# Substitutions in a nanobody against a RelE family toxin

The starting design was a nanobody modelled against a RelE family toxin from a type II toxin-antitoxin system of Verrucomicrobiaceae, with its three binding loops (CDRs) lying across a helical face and a neighbouring strand.

Target sequence: MRSIVFHRRAAKYLSRMPRERAIQVRDALREVAGLANIADHPDIKPMSGNLTGWSRLRVGSYRAILTVIEIDNVLYVDALGPRGDIYKG

Starting nanobody: QVQLAETGGGLVQPGGARTLSCAASESSLRIWFMGWYRQAPGKPRELVAEISDDGSARYGDSLKGRFTISRDNAANTVNLQMNNLAPEDTALYYCNATVIAGGRLYEYWGQGTQVTVSS

Predicted complex (target, then binder):
Amino acid sequence: MRSIVFHRRAAKYLSRMPRERAIQVRDALREVAGLANIADHPDIKPMSGNLTGWSRLRVGSYRAILTVIEIDNVLYVDALGPRGDIYKG
Amino acid sequence: QVQLAETGGGLVQPGGARTLSCAASESSLRIWFMGWYRQAPGKPRELVAEISDDGSARYGDSLKGRFTISRDNAANTVNLQMNNLAPEDTALYYCNATVIAGGRLYEYWGQGTQVTVSS
């Protein structure tokens, strides 16, 4: 299982979430961290264009932007937020 | 590091009750979530109950109403009150804790305590 590491903004968002929702996000991140290929997760979609190498994880009404850092065996969570355009902002 | 120590397992008659307890060794860290999972032979490990540092609790779908989780943040202890136990509750029960420190998620597991419900 990969280590799960958060950018400061993602950790801050998670700490402020209602705890029921934070549990759902944590569980989904654990599932992804346990996969050899994160694209095998049904709620992951890879990103394209200038964001190639990043993936988006759906957790109910929330989205996480994440990537794998293979050399460190890390699932890196760059951003976490509600559905909508987490990219714009 | 967090070390988890489970107590309260053992043999119980059907319809009986039992309280499991888990104490965490590290008092300087705020433990975000504590809870219980169980694994019966030949089955996957499943959530029993989990409780956050703010007292919000979650239960496994099939366990609602018979089990109650509670937490003492000052003692870093979580308790699982199990009522009206049935043979299907026979399993190895694991304590679990989640900590986020320095931007990293840490997960800790106890060695498990056996609960056996038999007539």
């Amino acid at each position: 299982m990969r280590s799960i590491v958060f950018h400061r903004r993602a950790a801050k968002y998670l700490s402020r979430m209602p705890r029921e929702r934070a549990i759902q996000v944590r569980d989904a991140l654990r599932e992804v961290a346990g996969l050899a290929n994160i694209a095998d997760h049904p709620d992951i979609k890879p990103m394209s264009g200038n964001l190639t190498g990043w993936s988006r994880l759906r957790v109910g009404s929330y989205r996480a932007i994440l990537t794998v850092i293979e050399i460190d065996n890390v699932l890196y969570v760059d951003a976490l937020g509600p559905r909508g355009d987490i990219y714009k902002g | 590091q967090v070390q988890l120590a489970e107590t309260g397992g053992g043999l119980v008659q059907p319809g009986g009750a039992r309280t499991l307890s888990c104490a965490a060794s590290e008092s300087s860290l705020r433990i975000w979530f504590m809870g219980w999972y169980r694994q019966a032979p030949g089955k996957p490990r499943e959530l029993v109950a989990e409780i956050s540092d703010d007292g919000s609790a979650r239960y496994g779908d099939s366990l609602k109403g018979r089990f109650t989780i509670s937490r003492d943040n000052a003692a870093n202890t979580v308790n699982l009150q199990m009522n009206n136990l049935a043979p299907e509750d026979t399993a190895l029960y694991y304590c679990n804790a989640t900590v986020i420190a320095g931007g990293r998620l840490y997960e800790y597991w106890g060695q498990g305590t056996q609960v056996t419900v038999s007539s």

Residues are numbered sequentially along each chain, without an antibody numbering scheme. In CDR1, Trp32 and Phe33 rested on the target's helical face. CDR2 formed salt bridges from Glu50, Asp53 and Arg58 to target Arg26, Arg19 and Asp27, respectively. CDR3 paired its backbone with the target strand at Ile4 and Phe6, and also reached target Arg26 and Arg30.

Every structure and effect described here came from computational prediction, not from experiment. Each step altered the template, meaning the best design up to that point.

## Step 1: R58K

The CDR2 substitution R58K was predicted to be damaging. Arg58 had packed against target Ile23 and formed a salt bridge with Asp27, despite lying near the like-charged Arg26. The lysine variant could not be placed confidently. Since the charge was conserved, arginine's reach and flat guanidinium group may have mattered.

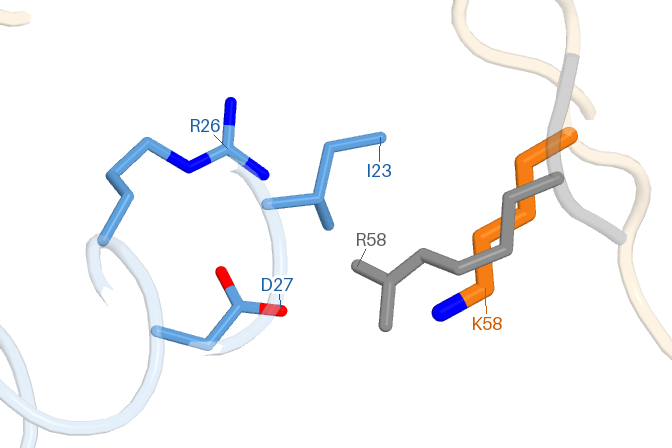
R58K is shown beside target Ile23, Arg26 and Asp27, with the old side chain gray, the new one orange and target residues blue. Dashes in these pictures mark polar contacts in a single prediction; the text counts only contacts that most of the models share.

## Step 2: S56D

With S56D, also in CDR2, the design underperformed in silico. Ser56 had only grazed target Arg19, and the variant had no reliable pose. An acid might seem suited to that arginine, but target Glu20 was also nearby and may have repelled it.

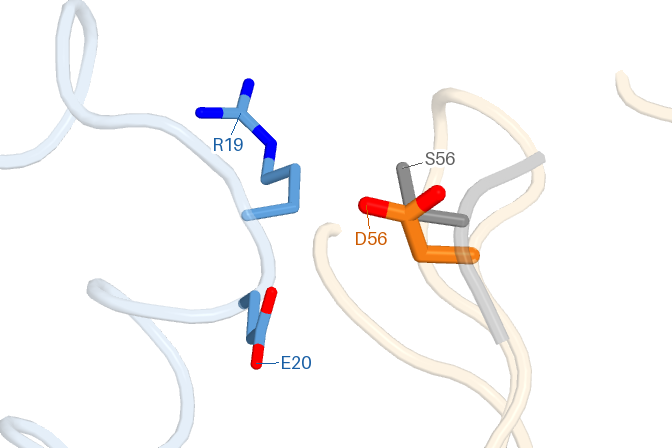
S56D is shown with target Arg19 and Glu20.

## Step 3: E50Y and L105F

Combining E50Y in CDR2 with L105F in CDR3 was expected to give a much weaker binder. Glu50 had paired with target Arg26, while Leu105 had packed on target Ile4 and Phe6 and made a backbone hydrogen bond to Ile4. The binding mode became uncertain. Either ring could have crowded the interface, but their effects could not be separated.

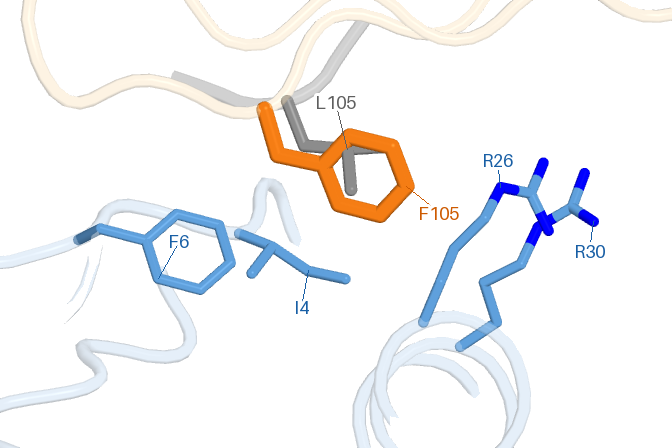
L105F is shown among target Ile4, Phe6, Arg26 and Arg30.

## Step 4: F33W and L105M

F33W in CDR1 together with L105M in CDR3 outperformed the template in silico and replaced it. Phe33 had touched target Arg19, Ile23 and Arg26, whereas Trp33 covered Ala22, Ile23 and Arg26. Met105 preserved leucine's contacts with the strand and extended to target Arg26.

Nearby, binder Trp32 exchanged target Ala22 for Ser15, and binder Arg30 approached the like-charged target Arg19. A broader ring and a flexible nonpolar chain plausibly fitted the surface better, though this step could not divide the credit.

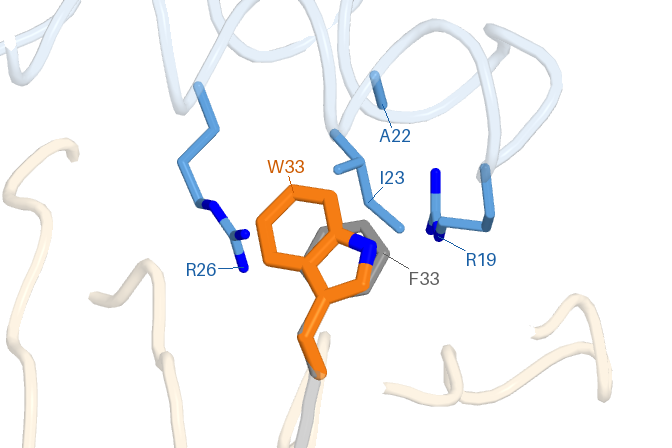
F33W is shown against target Arg19, Ala22, Ile23 and Arg26.

## Step 5: E50I

E50I in CDR2 was predicted to be tolerated, performing about as well as the template, which kept Glu50. Isoleucine packed against target Arg26 in place of the salt bridge, and binder Tyr37 and Asn96 gained hydrogen bonds to that arginine. Binder Arg58 moved away from Arg26 and touched target Gln24, while binder Thr98 lost its hydrogen bond to target Arg30. These exchanges may have roughly cancelled out.

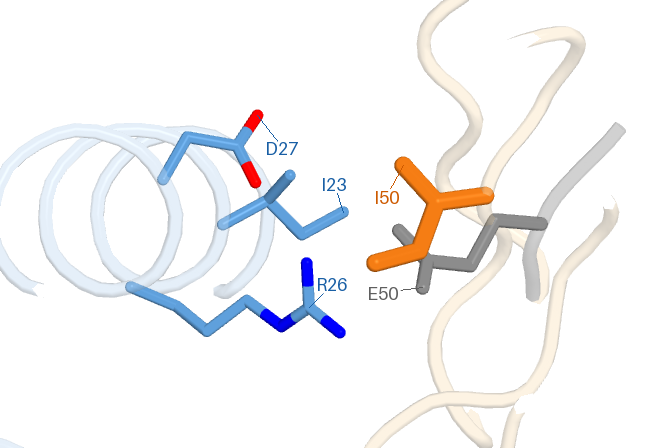
E50I is shown with target Ile23, Arg26 and Asp27.

## Step 6: S52I and S56P

The CDR2 pair S52I and S56P underperformed badly in silico. Ser52 had sat against target Arg19, with Ser56 at the fringe of the same residue, and no dependable pose emerged for the variant. A branched side chain may have been too large at 52, or proline may have distorted the loop.

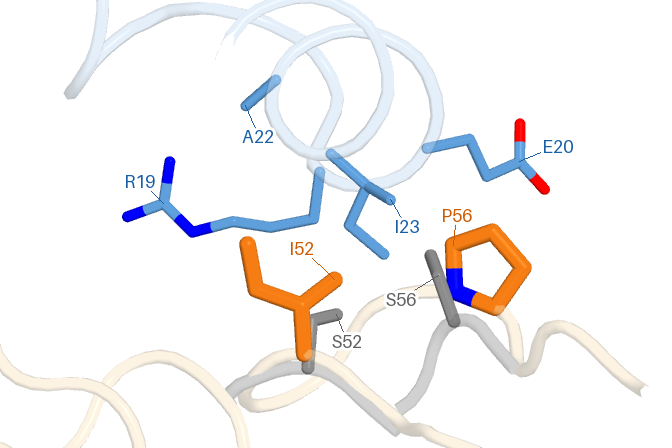
S56P and S52I are laid onto the earlier design's pose, near target Arg19, Glu20, Ala22 and Ile23.

## Step 7: E107F

E107F in CDR3 was predicted to be advantageous and entered the template. Glu107 had formed a salt bridge with target Arg30, whereas phenylalanine packed against Met1, Ile4, Arg26 and Arg30. Arginine offers a hydrocarbon stem and a flat head as well as a charge, so this patch could accommodate a ring, and the wider packing probably outweighed the lost ion pair.

Binder Tyr37 took over from Thr98 in hydrogen bonding to target Arg30, and Thr98 packed onto target Arg26. Binder Ile100 lost touch with target Phe6, and binder Arg104 lost its hydrogen bond to target Ser3.

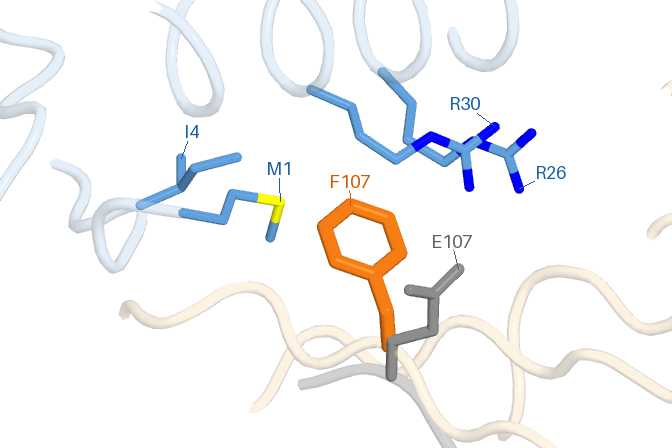
E107F is shown among target Met1, Ile4, Arg26 and Arg30.

## Step 8: R104F

The design carrying R104F in CDR3 was expected to be a weaker binder, so Arg104 stayed. Both the old and new side chains packed on target Val5, and the contacts did not explain the decline.

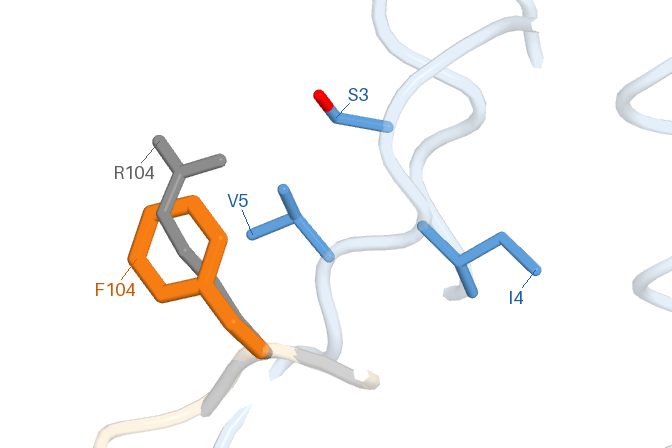
R104F is shown beside target Ser3, Ile4 and Val5.

## Step 9: W33F

Reverting the CDR1 position with W33F was predicted to be damaging. In this template tryptophan touched target Arg19, Ala22, Ile23 and Arg26, and phenylalanine touched the same residues. The larger indole may have covered them more fully. This isolated comparison supported a contribution from Trp33, which was retained.

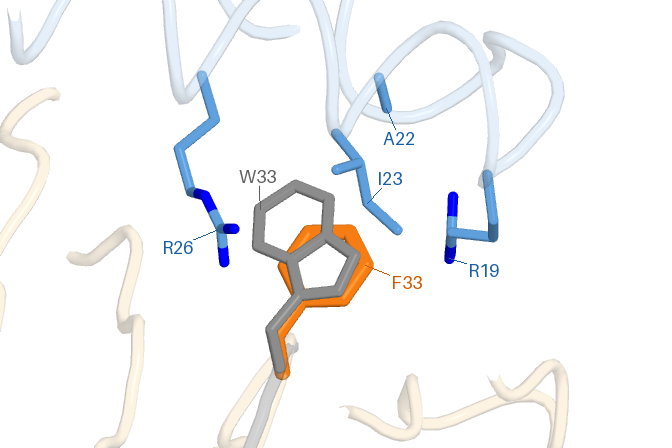
W33F is shown against target Arg19, Ala22, Ile23 and Arg26.

## Step 10: M105K

M105K in CDR3 fell far short of the template in silico. Met105 had lain against target Ile4, Phe6 and Arg26 while its backbone bonded to the strand, and the lysine variant lacked a convincing pose. Lysine is similarly long and flexible, but burying its charge among nonpolar residues and beside an arginine was probably costly.

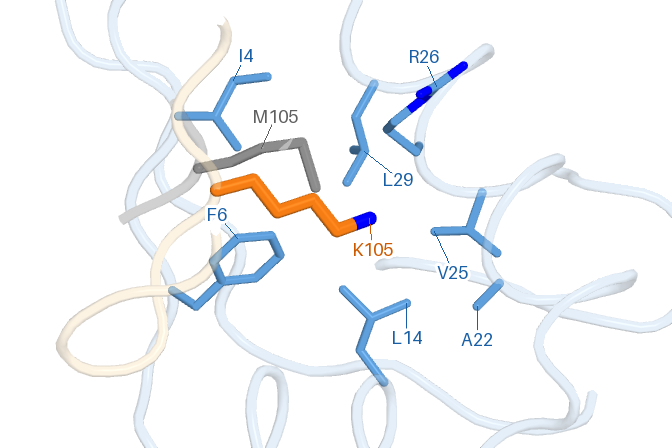
M105K is laid onto the earlier design's pose, amid target Ile4, Phe6, Leu14, Ala22, Val25, Arg26 and Leu29.

## Step 11: T98Q

A much weaker binder was expected from T98Q in CDR3. Thr98 had both hydrogen bonded to target Arg26 and packed against it. Glutamine can also form hydrogen bonds, yet the complex could no longer be modelled with confidence, suggesting little room for a longer side chain.

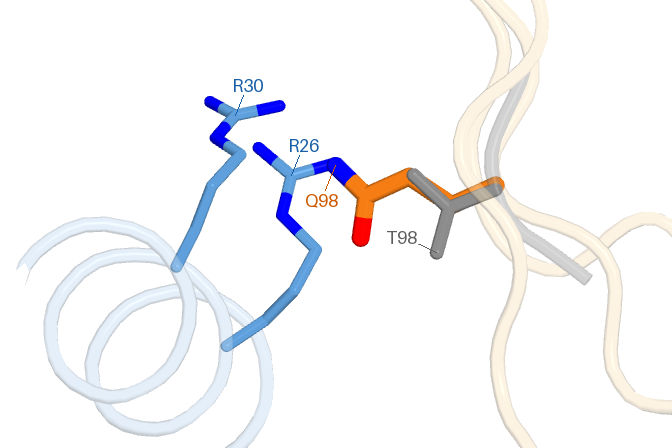
T98Q is laid onto the earlier design's pose, beside target Arg26 and Arg30.

## Step 12: R58K and F107L

R58K in CDR2 with F107L in CDR3 was predicted to be severely damaging. Arg58 had contacted target Ile23 and Asp27, and Phe107 had spanned target Met1, Ile4, Arg26 and Arg30. The variant's placement was unresolved. R58K had already underperformed alone, so any further cost from losing the ring remained uncertain.

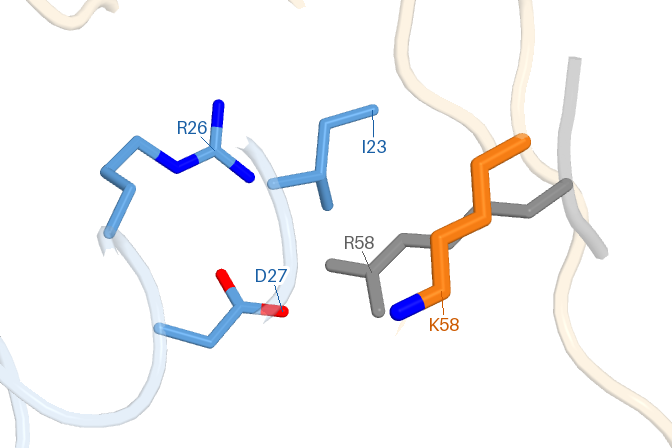
R58K is shown with target Ile23, Arg26 and Asp27.

## Step 13: M105W

The CDR3 variant M105W underperformed by a wide margin in silico and yielded no trustworthy pose. Tryptophan kept the position largely nonpolar, but its rigid ring probably could not fit where methionine had lain between target Ile4, Phe6 and Arg26. Together with the lysine result, this suggested limits on both size and charge.

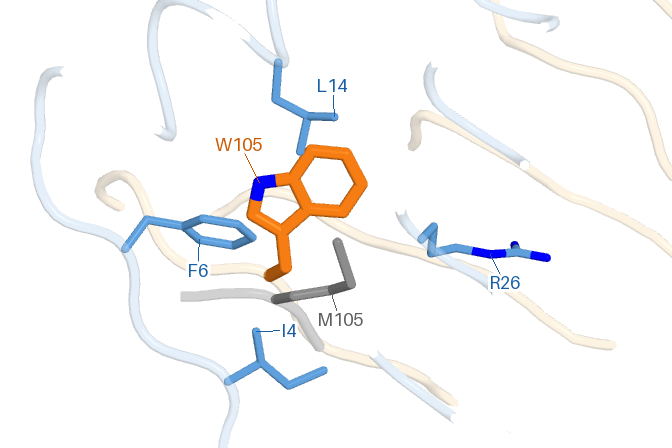
M105W is laid onto the earlier design's pose, among target Ile4, Phe6, Leu14 and Arg26.

## Step 14: D53H

D53H in CDR2 was expected to make the nanobody a far weaker binder. Asp53 had formed a salt bridge with target Arg19, and with histidine the model found no confident arrangement. The bulkier, mostly neutral ring presumably could not replace a carboxylate as the arginine's partner.

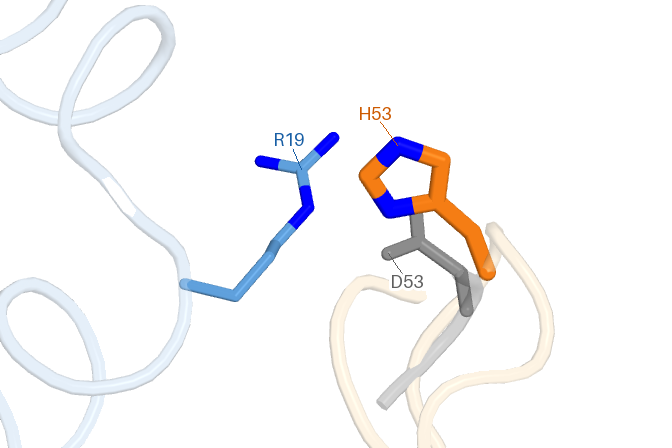
D53H is shown next to target Arg19.

## Step 15: R104H and F107Y

Introducing R104H and F107Y into CDR3 was predicted to be highly damaging. Arg104 had rested on target Val5, and Phe107 on the patch around target Met1 and Ile4. The variant's pose was unreliable. Tyrosine's hydroxyl may have fitted that patch poorly, but histidine could equally have been responsible.

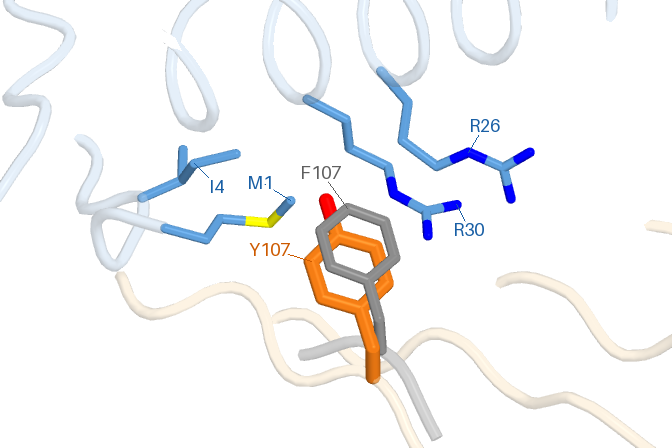
F107Y is shown among target Met1, Ile4, Arg26 and Arg30.

## Step 16: S56F

With S56F in CDR2, the design outperformed the template in silico and was carried forward. Ser56 had by now only brushed target Glu20, whereas phenylalanine packed on both Arg19 and Glu20. An uncharged ring could plausibly cover their hydrocarbon stems without the repulsion that aspartate may have met.

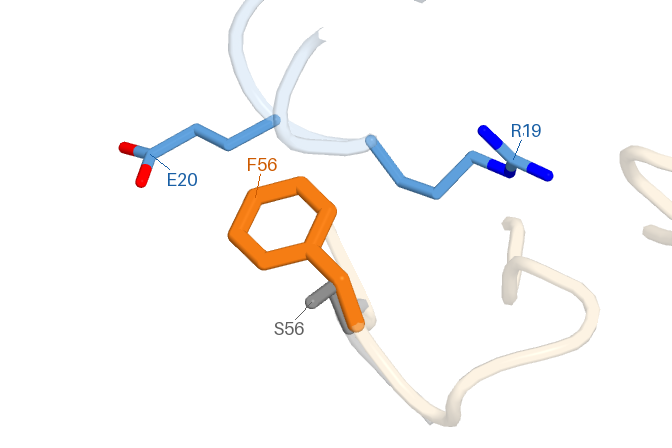
S56F is shown against target Arg19 and Glu20.

## Step 17: G103L and R104I

G103L and R104I in CDR3 were together expected to give a stronger binder, and both were kept. Leu103 maintained glycine's backbone hydrogen bond to target Phe6 and added packing against Arg8. Ile104 only skimmed target Ile4 and Val5, where arginine had packed on Val5. The new leucine contact, isoleucine's preference for strands or the removal of a positive charge might each have helped, but neither substitution was tested alone.

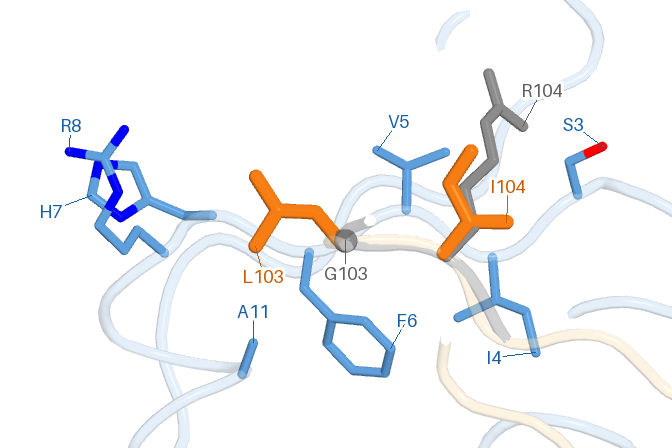
G103L and R104I are shown along target Ser3 through Arg8, with Ala11.

## The resulting design

The best design overall came from step 17 and carried F33W, S56F, G103L, R104I, L105M and E107F. It far outperformed the starting nanobody in silico, and its interface was predicted with confidence.

Final nanobody: QVQLAETGGGLVQPGGARTLSCAASESSLRIWWMGWYRQAPGKPRELVAEISDDGFARYGDSLKGRFTISRDNAANTVNLQMNNLAPEDTALYYCNATVIAGLIMYFYWGQGTQVTVSS

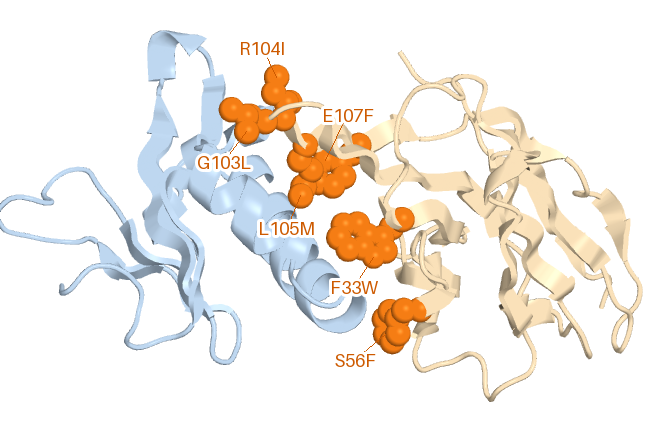
The whole final complex is shown with the target pale blue, the binder pale orange and the side chains that differ from the start as orange spheres.

## What this target wants from a binder

On the helical face, the predictions favored aromatic cover: binder Trp33 over target Arg19, Ala22, Ile23 and Arg26, and Phe56 beside target Glu20. Binder Phe107 suited the patch joining target Met1 and Ile4 to Arg26 and Arg30.

They also favored keeping binder Asp53 opposite target Arg19, Arg58 opposite target Asp27, and the compact Thr98 against target Arg26. Salt bridges differed in value, since the one at binder position 50 could be exchanged for packing with little change, and the one at 107 with a gain.

Along the target strand, the preferred design kept backbone hydrogen bonds from binder positions 103 and 105, with a flexible nonpolar side chain at 105 and Leu103 and Ile104 as a pair.

The predictions argued against charge or a large ring at binder position 105, an acid at 56, lysine at 58, histidine at 53, glutamine at 98 and phenylalanine at 104. Added bulk appeared useful only where the target left room for it.